# Designing a minibinder for a halobacterial DUF5615 protein

The target is a DUF5615 domain-containing protein from Halobacteria.

Target sequence: MSTGLYCDESIWTPVADGLRRRGWTVHTAREEETLGDPDREQLRYAIENDWTPLMFDDDFLSLVEGDGLDHYGAIYVRQSGRKIGDVVKAVDSHLQDRADDDTSIHYL

Starting binder sequence: YNFNFNFPVEGEGEPSVEAYEKVWDLAMDAMEKAGIPPSIRLNHAMSDVYLEAKKKGLTAKQVKEGFKTAIAQL

Here is the predicted structure of the unmutated complex.
């Protein structure tokens, strides 16, 4: 089981906050000072820290889907057209159901 | 950008994260209706307003004005 989430710069800050209020460990690119780093380096950083990437960026998603890097699971979540609370609920519900050994890419 | 940012603010000016989130949702809806594309720069600017509001206990009305200013400068 990963030790937390890594939110890239595409994730709305209130979404990250909402997940923390629900008890999840959340790291953001702003807080980790990885804003503006190449997507591959951000992915490597998250993997090295045993964090699950949470993203809404198609470029980052394409990297996870098509790259030769070993990842241990990732979450793509649609934010556009949704309320903050609905996005938080979708991610929270997935995390509550996630298996300890899940290494799949999940689309929420 | 030239768009209608004239939506009511709930919560009667009490600082609360719930009120800030409602203003964020309304601002996003207003921008979508105006055809303003989402961007990392927009997210960053609105996040600055949101985080400042939490730190200082700003009212939801102040957050609305902050979002309006941030969007106008894109």
């Amino acid at each position: 089981m990963s030790t937390g989430l890594y939110c890239d710069e595409s994730i709305w800050t209130p979404v990250a906050d909402g997940l923390r209020r629900r008890g999840w460990t959340v790291h953001t690119a702003r807080e980790e000072e990885t804003l503006g780093d190449p997507d591959r380096e951000q992915l490597r950083y998250a993997i090295e820290n045993d964090w699950t990437p949470l993203m809404f960026d198609d470029d980052f998603l394409s990297l996870v889907e098509g790259d030769g890097l070993d990842h241990y699971g990732a979450i793509y979540v649609r934010q556009s057209g949704r309320k903050i609370g609905d996005v938080v609920k979708a991610v929270d519900s997935h995390l509550q159901d996630r298996a300890d050994d899940d290494t799949s890419i999940h689309y929420l | 950008y030239n768009f209608n940012f004239n939506f009511p603010v709930e919560g009667e000016g009490e600082p609360s994260v719930e009120a800030y989130e409602k203003v964020w949702d309304l601002a996003m809806d207003a921008m979508e209706k105006a055809g303003i594309p989402p961007s990392i720069r927009l997210n960053h600017a609105m996040s600055d307003v949101y985080l400042e509001a939490k730190k200082k206990g700003l009212t939801a009305k102040q957050v609305k004005e902050g979002f309006k200013t941030a969007i106008a400068q894109l």

All structures and binding effects here are model predictions, so experiments might show something different.

## The helices facing target Trp12 and Thr13

If the binder adopts p.Trp24Met, is the replacement worth keeping?

Result: No, predicted binding declines. Trp24, in the binder's first helix, rests against target Trp12, Pro14 and Ile84. Methionine still reaches Pro14 and Ile84 but loses Trp12. A slim, flexible chain probably covers this hydrophobic patch less well than a broad ring. The starting sequence remains the working design.

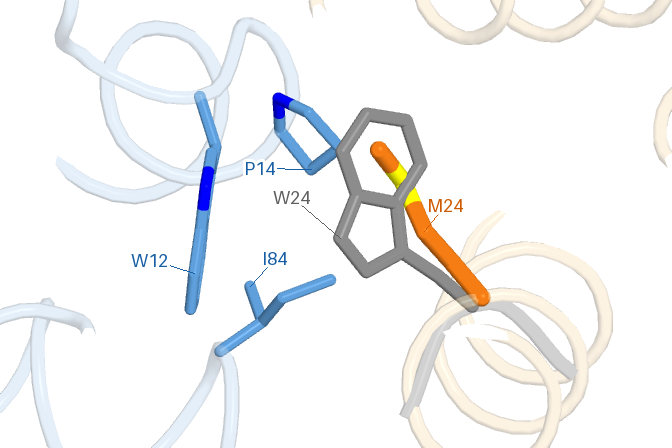
Binder p.Trp24Met beside target Trp12, Pro14 and Ile84, with the old side chain gray, the new one orange and target residues blue. In every panel, a dashed line is a polar contact in that particular model; the text follows the consensus of the predictions, so the two can differ.

Can the p.Tyr50Lys variant out-bind the working design?

Result: No, it is predicted to fall far short. Tyr50, in the binder's second helix, lies against target Thr13, Pro14 and Asp17 and hydrogen-bonds to Asp17. Lysine could in principle pair with that aspartate, but the variant cannot be placed reliably on the target. The ring's packing may be something a positive charge cannot replace.

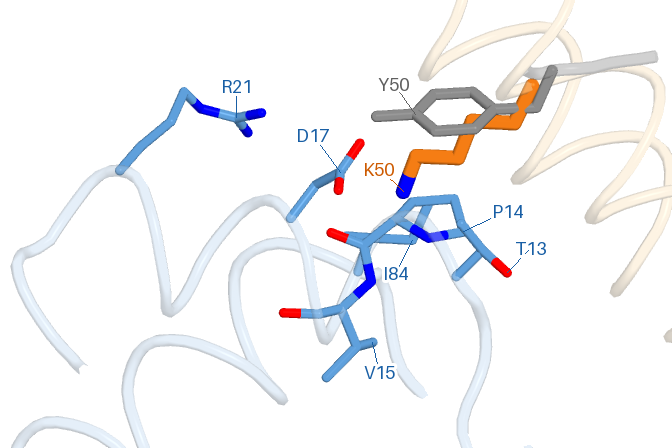
Binder p.Tyr50Lys, laid onto the earlier design's pose, near target Thr13, Pro14 and Asp17.

Could p.His44Arg/p.Ser47Asp, both in the second helix, boost the binder's hold on the target?

Result: Yes, modelled binding improves, and this becomes the working design. Binder Ser47 hydrogen-bonds to target Thr13, whereas aspartate bonds to both its side chain and its backbone and nestles against it. The backbone of binder His44 bonds to target Arg30, while arginine only grazes Arg30 and Leu35.

Elsewhere, binder Glu32 gains hydrogen bonds to target Ser80 and the Gly81 backbone, and binder Pro38 meets target Gln79. A carboxylate suits threonine's hydroxyl and backbone NH, but this design alone cannot divide the credit between the replacements.

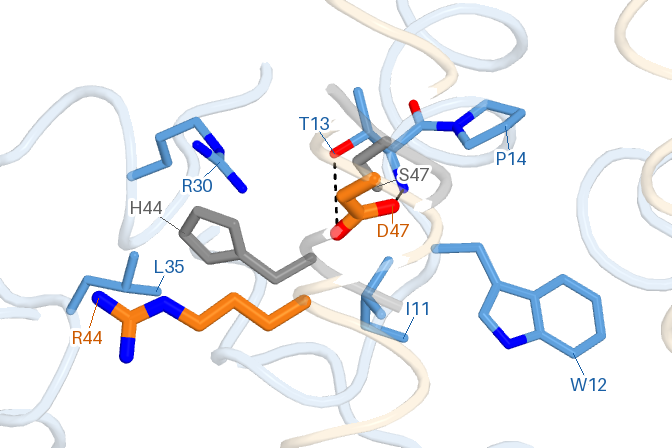
Binder p.His44Arg/p.Ser47Asp with target Trp12, Thr13, Arg30 and Leu35.

What would you expect p.Asp47Tyr to do to the strength of binding?

Result: It is predicted to weaken binding greatly. Binder Asp47 sits closely against target Thr13, and with tyrosine there the model finds no dependable arrangement of the complex. The bulky ring probably crowds this spot and cannot reproduce the carboxylate's hydrogen bonds.

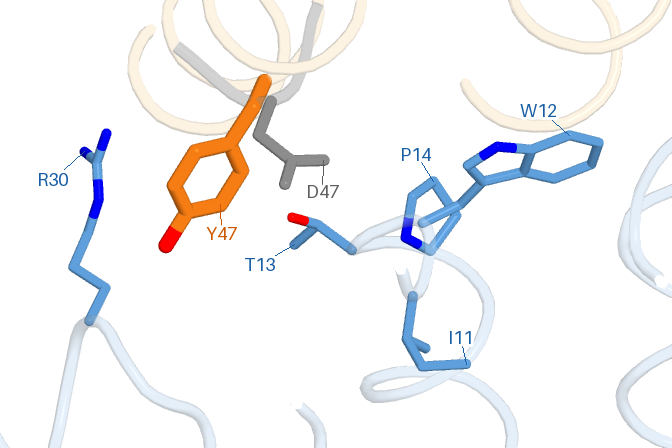
Binder p.Asp47Tyr with target Trp12, Thr13, Pro14 and Arg30.

## Contacts with the target's backbone and loops

How does p.Asn43Tyr change affinity for the target?

Result: It lowers predicted affinity. Asn43, in the binder's second helix, hydrogen-bonds to the backbone of target Glu9, Ser10 and Ile11 and leans on Trp12. Tyrosine touches target Ser10, Trp12 and Phe56 but makes none of those bonds, and the contacts of binder Glu32 and Pro38 disappear. This loop seems to favor a small amide over extra packing.

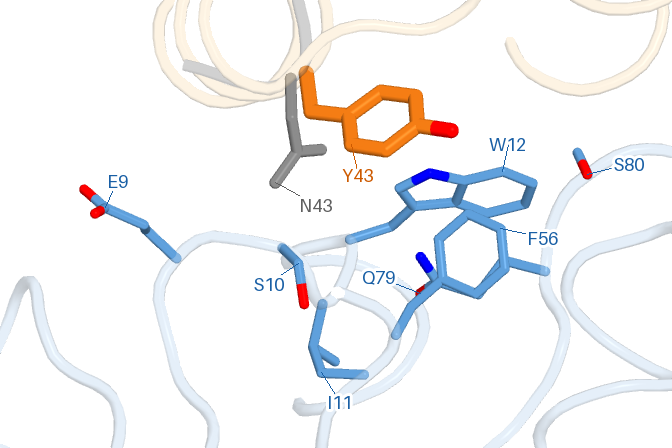
Binder p.Asn43Tyr with target Glu9, Ser10, Ile11, Trp12 and Phe56.

Is p.Asp25Asn/p.Lys54Tyr positive, negative or null for affinity?

Result: Negative, by prediction. In the binder's first helix, Asn25 keeps the aspartate's packing against target Lys83 and Ile84 and its bond to the Ile84 backbone. In the second, Tyr54 gives up lysine's salt bridge to target Asp17 and finds no lasting partner, while binder Tyr50 stops packing against Asp17. The losses around Asp17 are a plausible cause, though removing the charge at position 25 may also matter.

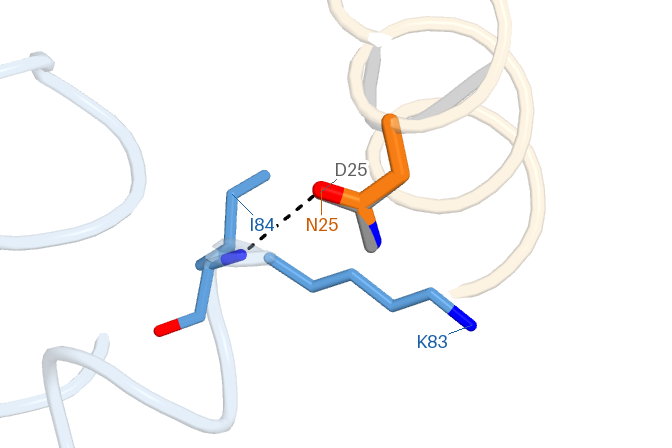
Binder p.Asp25Asn with target Lys83 and Ile84.

Would p.Asp47Ala be worth keeping for binding purposes?

Result: No, computed binding declines. Alanine only brushes target Thr13 and Arg30, and its methyl group cannot form the aspartate's hydrogen bonds. Binder Glu32, Pro38 and Asn43 also lose their respective contacts with target Ser80, Gln79 and Ile11. With Arg44 unchanged, this suggests that Asp47 contributes in its own right.

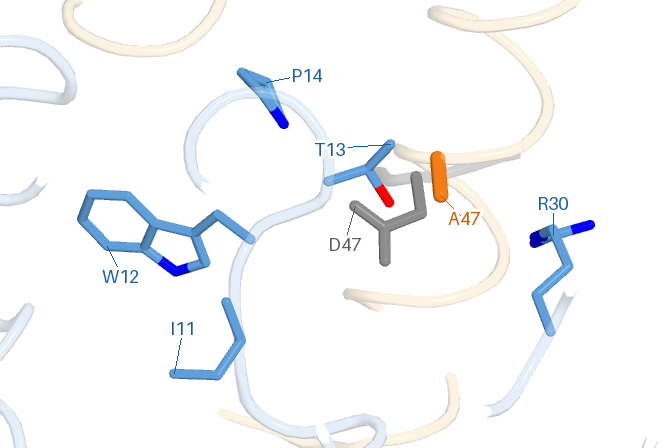
Binder p.Asp47Ala with target Ile11, Thr13 and Arg30.

Can a design carrying p.Arg44Lys bind more tightly than the working design?

Result: No, it falls short in the prediction. Binder Arg44 lightly touches target Arg30 and Leu35, and lysine skims only Arg30. Binder Asn43 gains a hydrogen bond to target Trp12, but Glu32 and Pro38 let go of the target's Gln79 to Gly81 loop. Arginine may help seat the binder, although its faint direct contacts do not explain how.

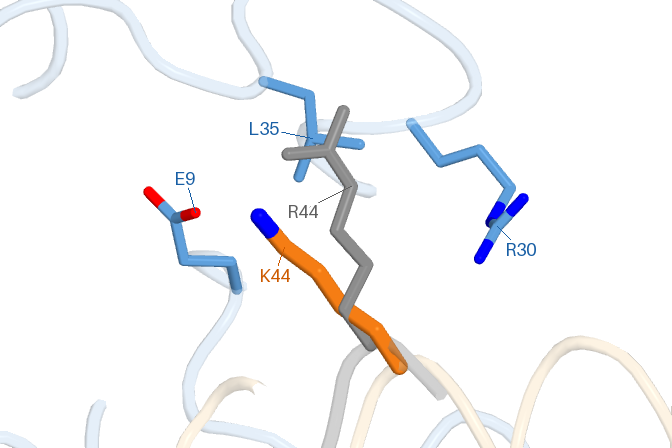
Binder p.Arg44Lys with target Glu9, Arg30 and Leu35.

Could p.Asp25Lys/p.Glu32Asp, both in the first helix, boost binding?

Result: No, it is expected to reduce binding sharply. In the working design, Asp25 lies against target Lys83 and Ile84, and Glu32 bonds to target Ser80 and Gly81. The variant has no trustworthy placement from which to read contacts. Lysine may be repelled by target Lys83, and the shorter aspartate may not reach the loop, but these effects cannot be separated.

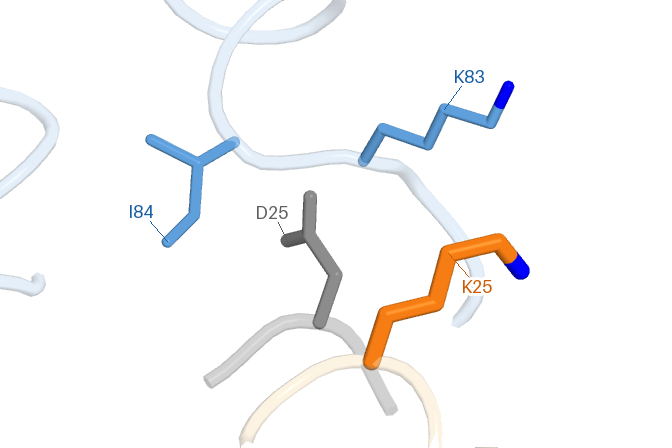
Binder p.Asp25Lys with target Lys83 and Ile84.

## The binder's periphery and the central patch

What, if anything, should p.Tyr1Gly do to binding strength?

Result: It strengthens predicted binding and joins Arg44 and Asp47 in the working design. Position 1 is in a loop at the binder's amino terminus, where neither tyrosine nor glycine stays in touch with the target. The contacts do not explain the gain.

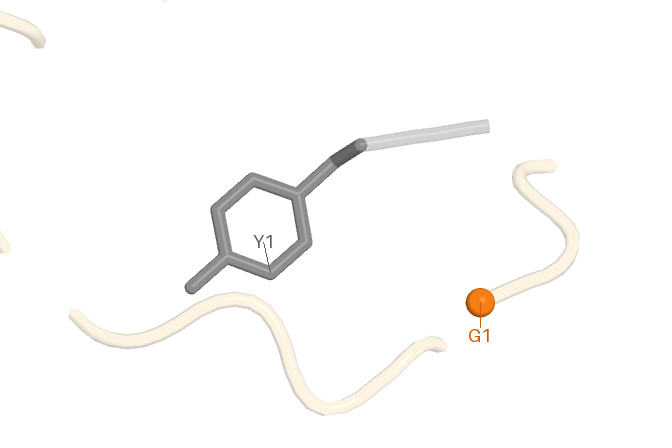
Binder p.Tyr1Gly, with the old binder laid onto the new pose and no target residue close enough to draw.

How does p.Leu58Lys affect affinity?

Result: Predicted affinity is about the same. Neither side chain engages the target from this binder loop, which probably explains why exchanging a hydrophobic residue for a charged one matters so little. The working design keeps Leu58.

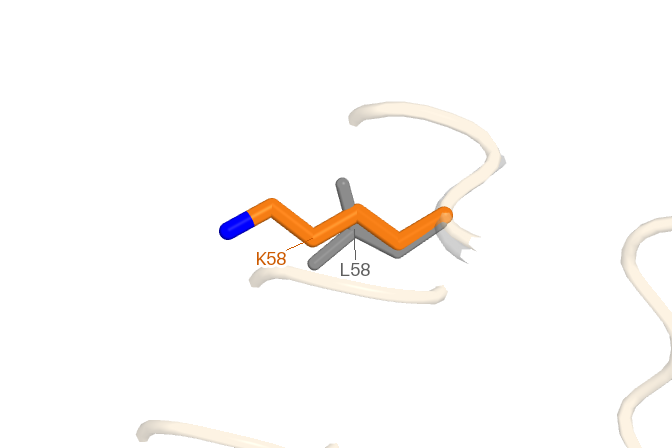
Binder p.Leu58Lys, with no target residue near enough to show.

Would you rate p.Asp25His/p.Asp47Arg as positive, negative or null for affinity?

Result: Strongly negative in the model. The design removes the binder aspartates that bond to target Ile84 and Thr13, and no convincing complex emerges. Arginine is long and donates hydrogen bonds where an acceptor seems to be needed. That fits the other losses at position 47, but His25 may share the responsibility.

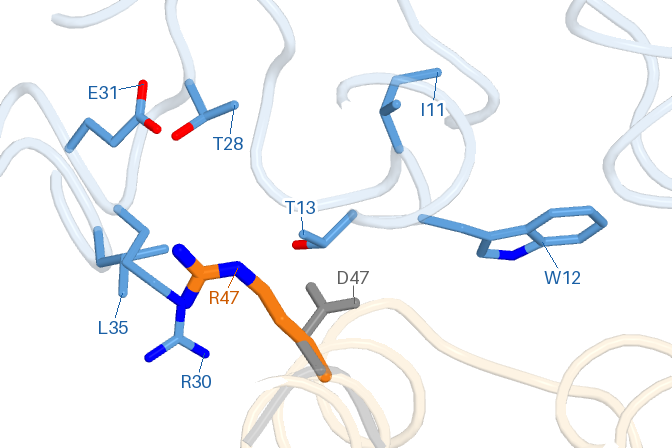
Binder p.Asp47Arg, laid onto the earlier design's pose, near target Thr13, Arg30 and Glu31.

If p.Gln73Ala is adopted, does it earn its place?

Result: Not especially, since computed binding barely changes. Position 73 lies in the binder's third helix, and neither glutamine nor alanine makes a persistent contact with the target. Trimming it apparently costs the interface nothing, and Gln73 stays.

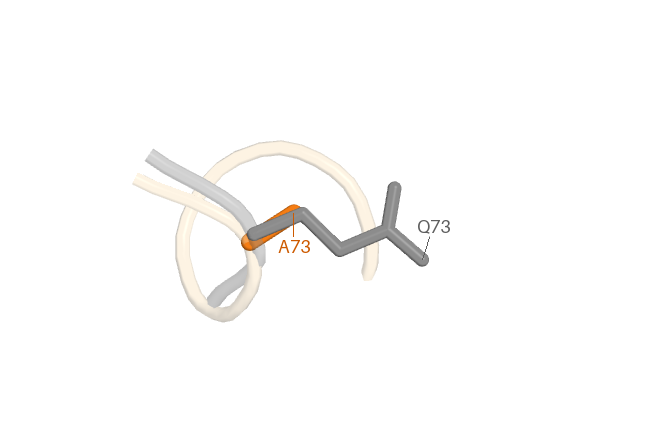
Binder p.Gln73Ala, with no target residue within drawing range.

Can the p.Trp24Leu variant out-bind the working design?

Result: No, its predicted binding is far weaker. Like tryptophan, leucine touches target Trp12, Pro14 and Ile84, and binder Glu21 and Met46 gain contacts with target Pro14 and Trp12, respectively. However, binder Glu32, Pro38 and Asn43 lose their links to target Ser80, Gln79 and Ile11.

As with methionine, a smaller hydrophobic side chain seems a poor substitute for the broad ring, and here the binder may shift to compensate. Touching the same residues does not guarantee the same fit.

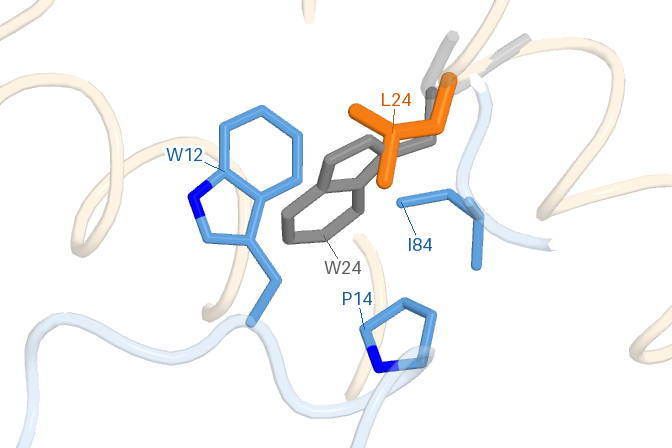
Binder p.Trp24Leu with target Trp12, Pro14 and Ile84.

## The second helix and the target's charged residues

Could p.Ile40Tyr raise the binder's affinity?

Result: No, modelled affinity drops. Binder Ile40 rests on target Glu9 and Ser10. Tyrosine keeps both and adds packing and a hydrogen bond with target Asp57, but binder Asn43 loses its bond to the target's Ile11 backbone. The larger ring may disturb its neighbor's fit by more than the new bond repays.

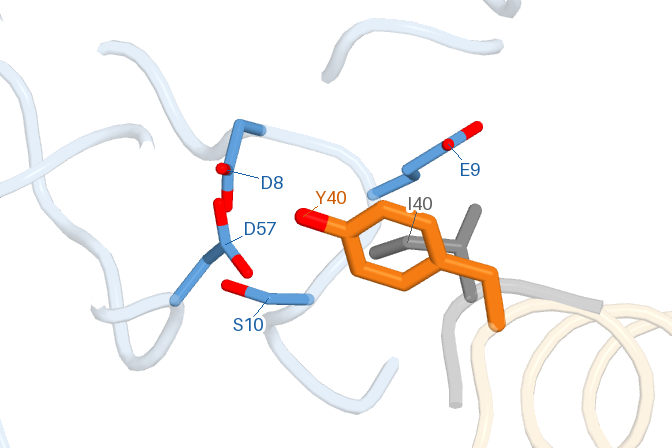
Binder p.Ile40Tyr with target Asp8, Glu9, Ser10 and Asp57.

What effect on binding would you expect from p.Asp48Lys?

Result: Essentially none is predicted. Binder Asp48 forms a salt bridge with target Arg30, which lysine hardly reaches. Since even reversing the charge is tolerated, this bridge probably contributes little, as is common for ion pairs that compete with water. The working design retains Asp48.

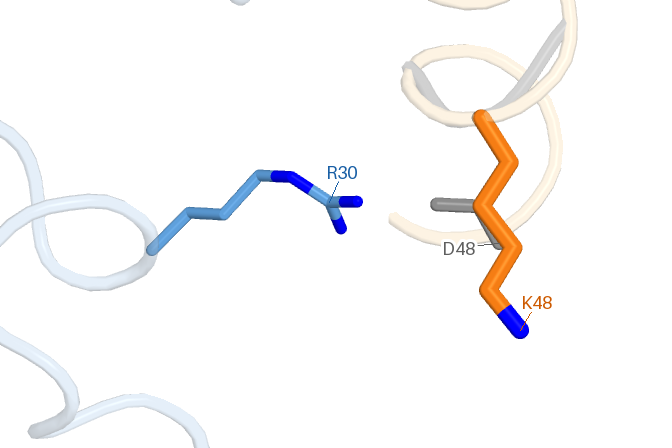
Binder p.Asp48Lys with target Arg30.

How does p.Lys54Arg change affinity for the target?

Result: It leaves predicted affinity roughly unchanged. Both lysine and arginine at binder position 54 form a salt bridge with target Asp17, suggesting that either positive group serves. Lys54 stays.

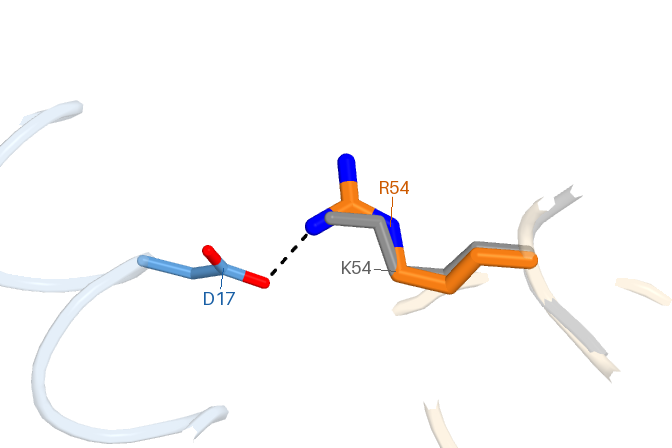
Binder p.Lys54Arg with target Asp17.

## The interface as a whole

The best design carries p.Tyr1Gly/p.His44Arg/p.Ser47Asp. It is predicted to bind far better than the starting binder, and its interface is modelled with confidence. In this complex, binder Arg44 lies against target Leu35 and bonds through its own backbone to target Arg30.

Final binder sequence: GNFNFNFPVEGEGEPSVEAYEKVWDLAMDAMEKAGIPPSIRLNRAMDDVYLEAKKKGLTAKQVKEGFKTAIAQL

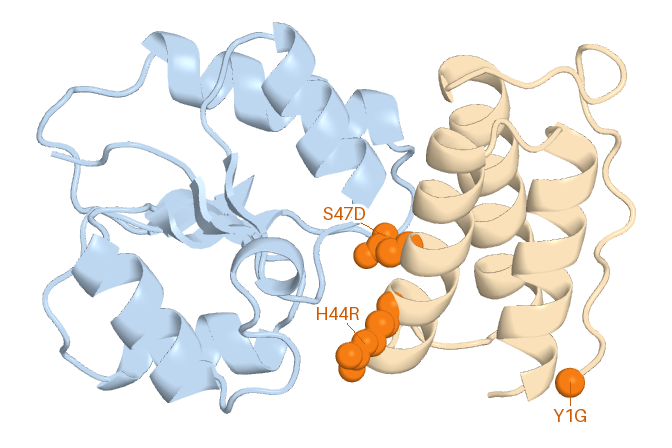
The whole final complex, with the target pale blue, the binder pale orange and the side chains that differ from the start as orange spheres.

The predictions favor a binder that brings aromatic rings and short polar side chains to the target from two helices. Binder Trp24 covers target Trp12, Pro14 and Ile84, with binder Met28 also against Trp12, while binder Tyr50 spans target Thr13, Pro14 and Asp17. Position 47 favors aspartate to grip target Thr13, and position 43 favors asparagine to bond with the target's backbone from Glu9 to Ile11.

Around these, the predictions prefer arginine to lysine at binder position 44 and isoleucine to tyrosine at 40. Glycine beats tyrosine at position 1, for no evident reason. The contacts of binder Glu32 and Pro38 with the target's Gln79 to Gly81 loop look worth preserving, since they fade in several poorer designs. Keeping Asp25, Glu32 and a positive residue at 54 is prudent, although each is lost only in paired replacements. Positions 48, 58 and 73 tolerate the changes tried.

The changes to avoid are replacing the rings at 24 and 50 with nonaromatic side chains, putting a bulky or nonpolar residue at 47, and gaining new contacts at the expense of hydrogen bonds to the target's backbone.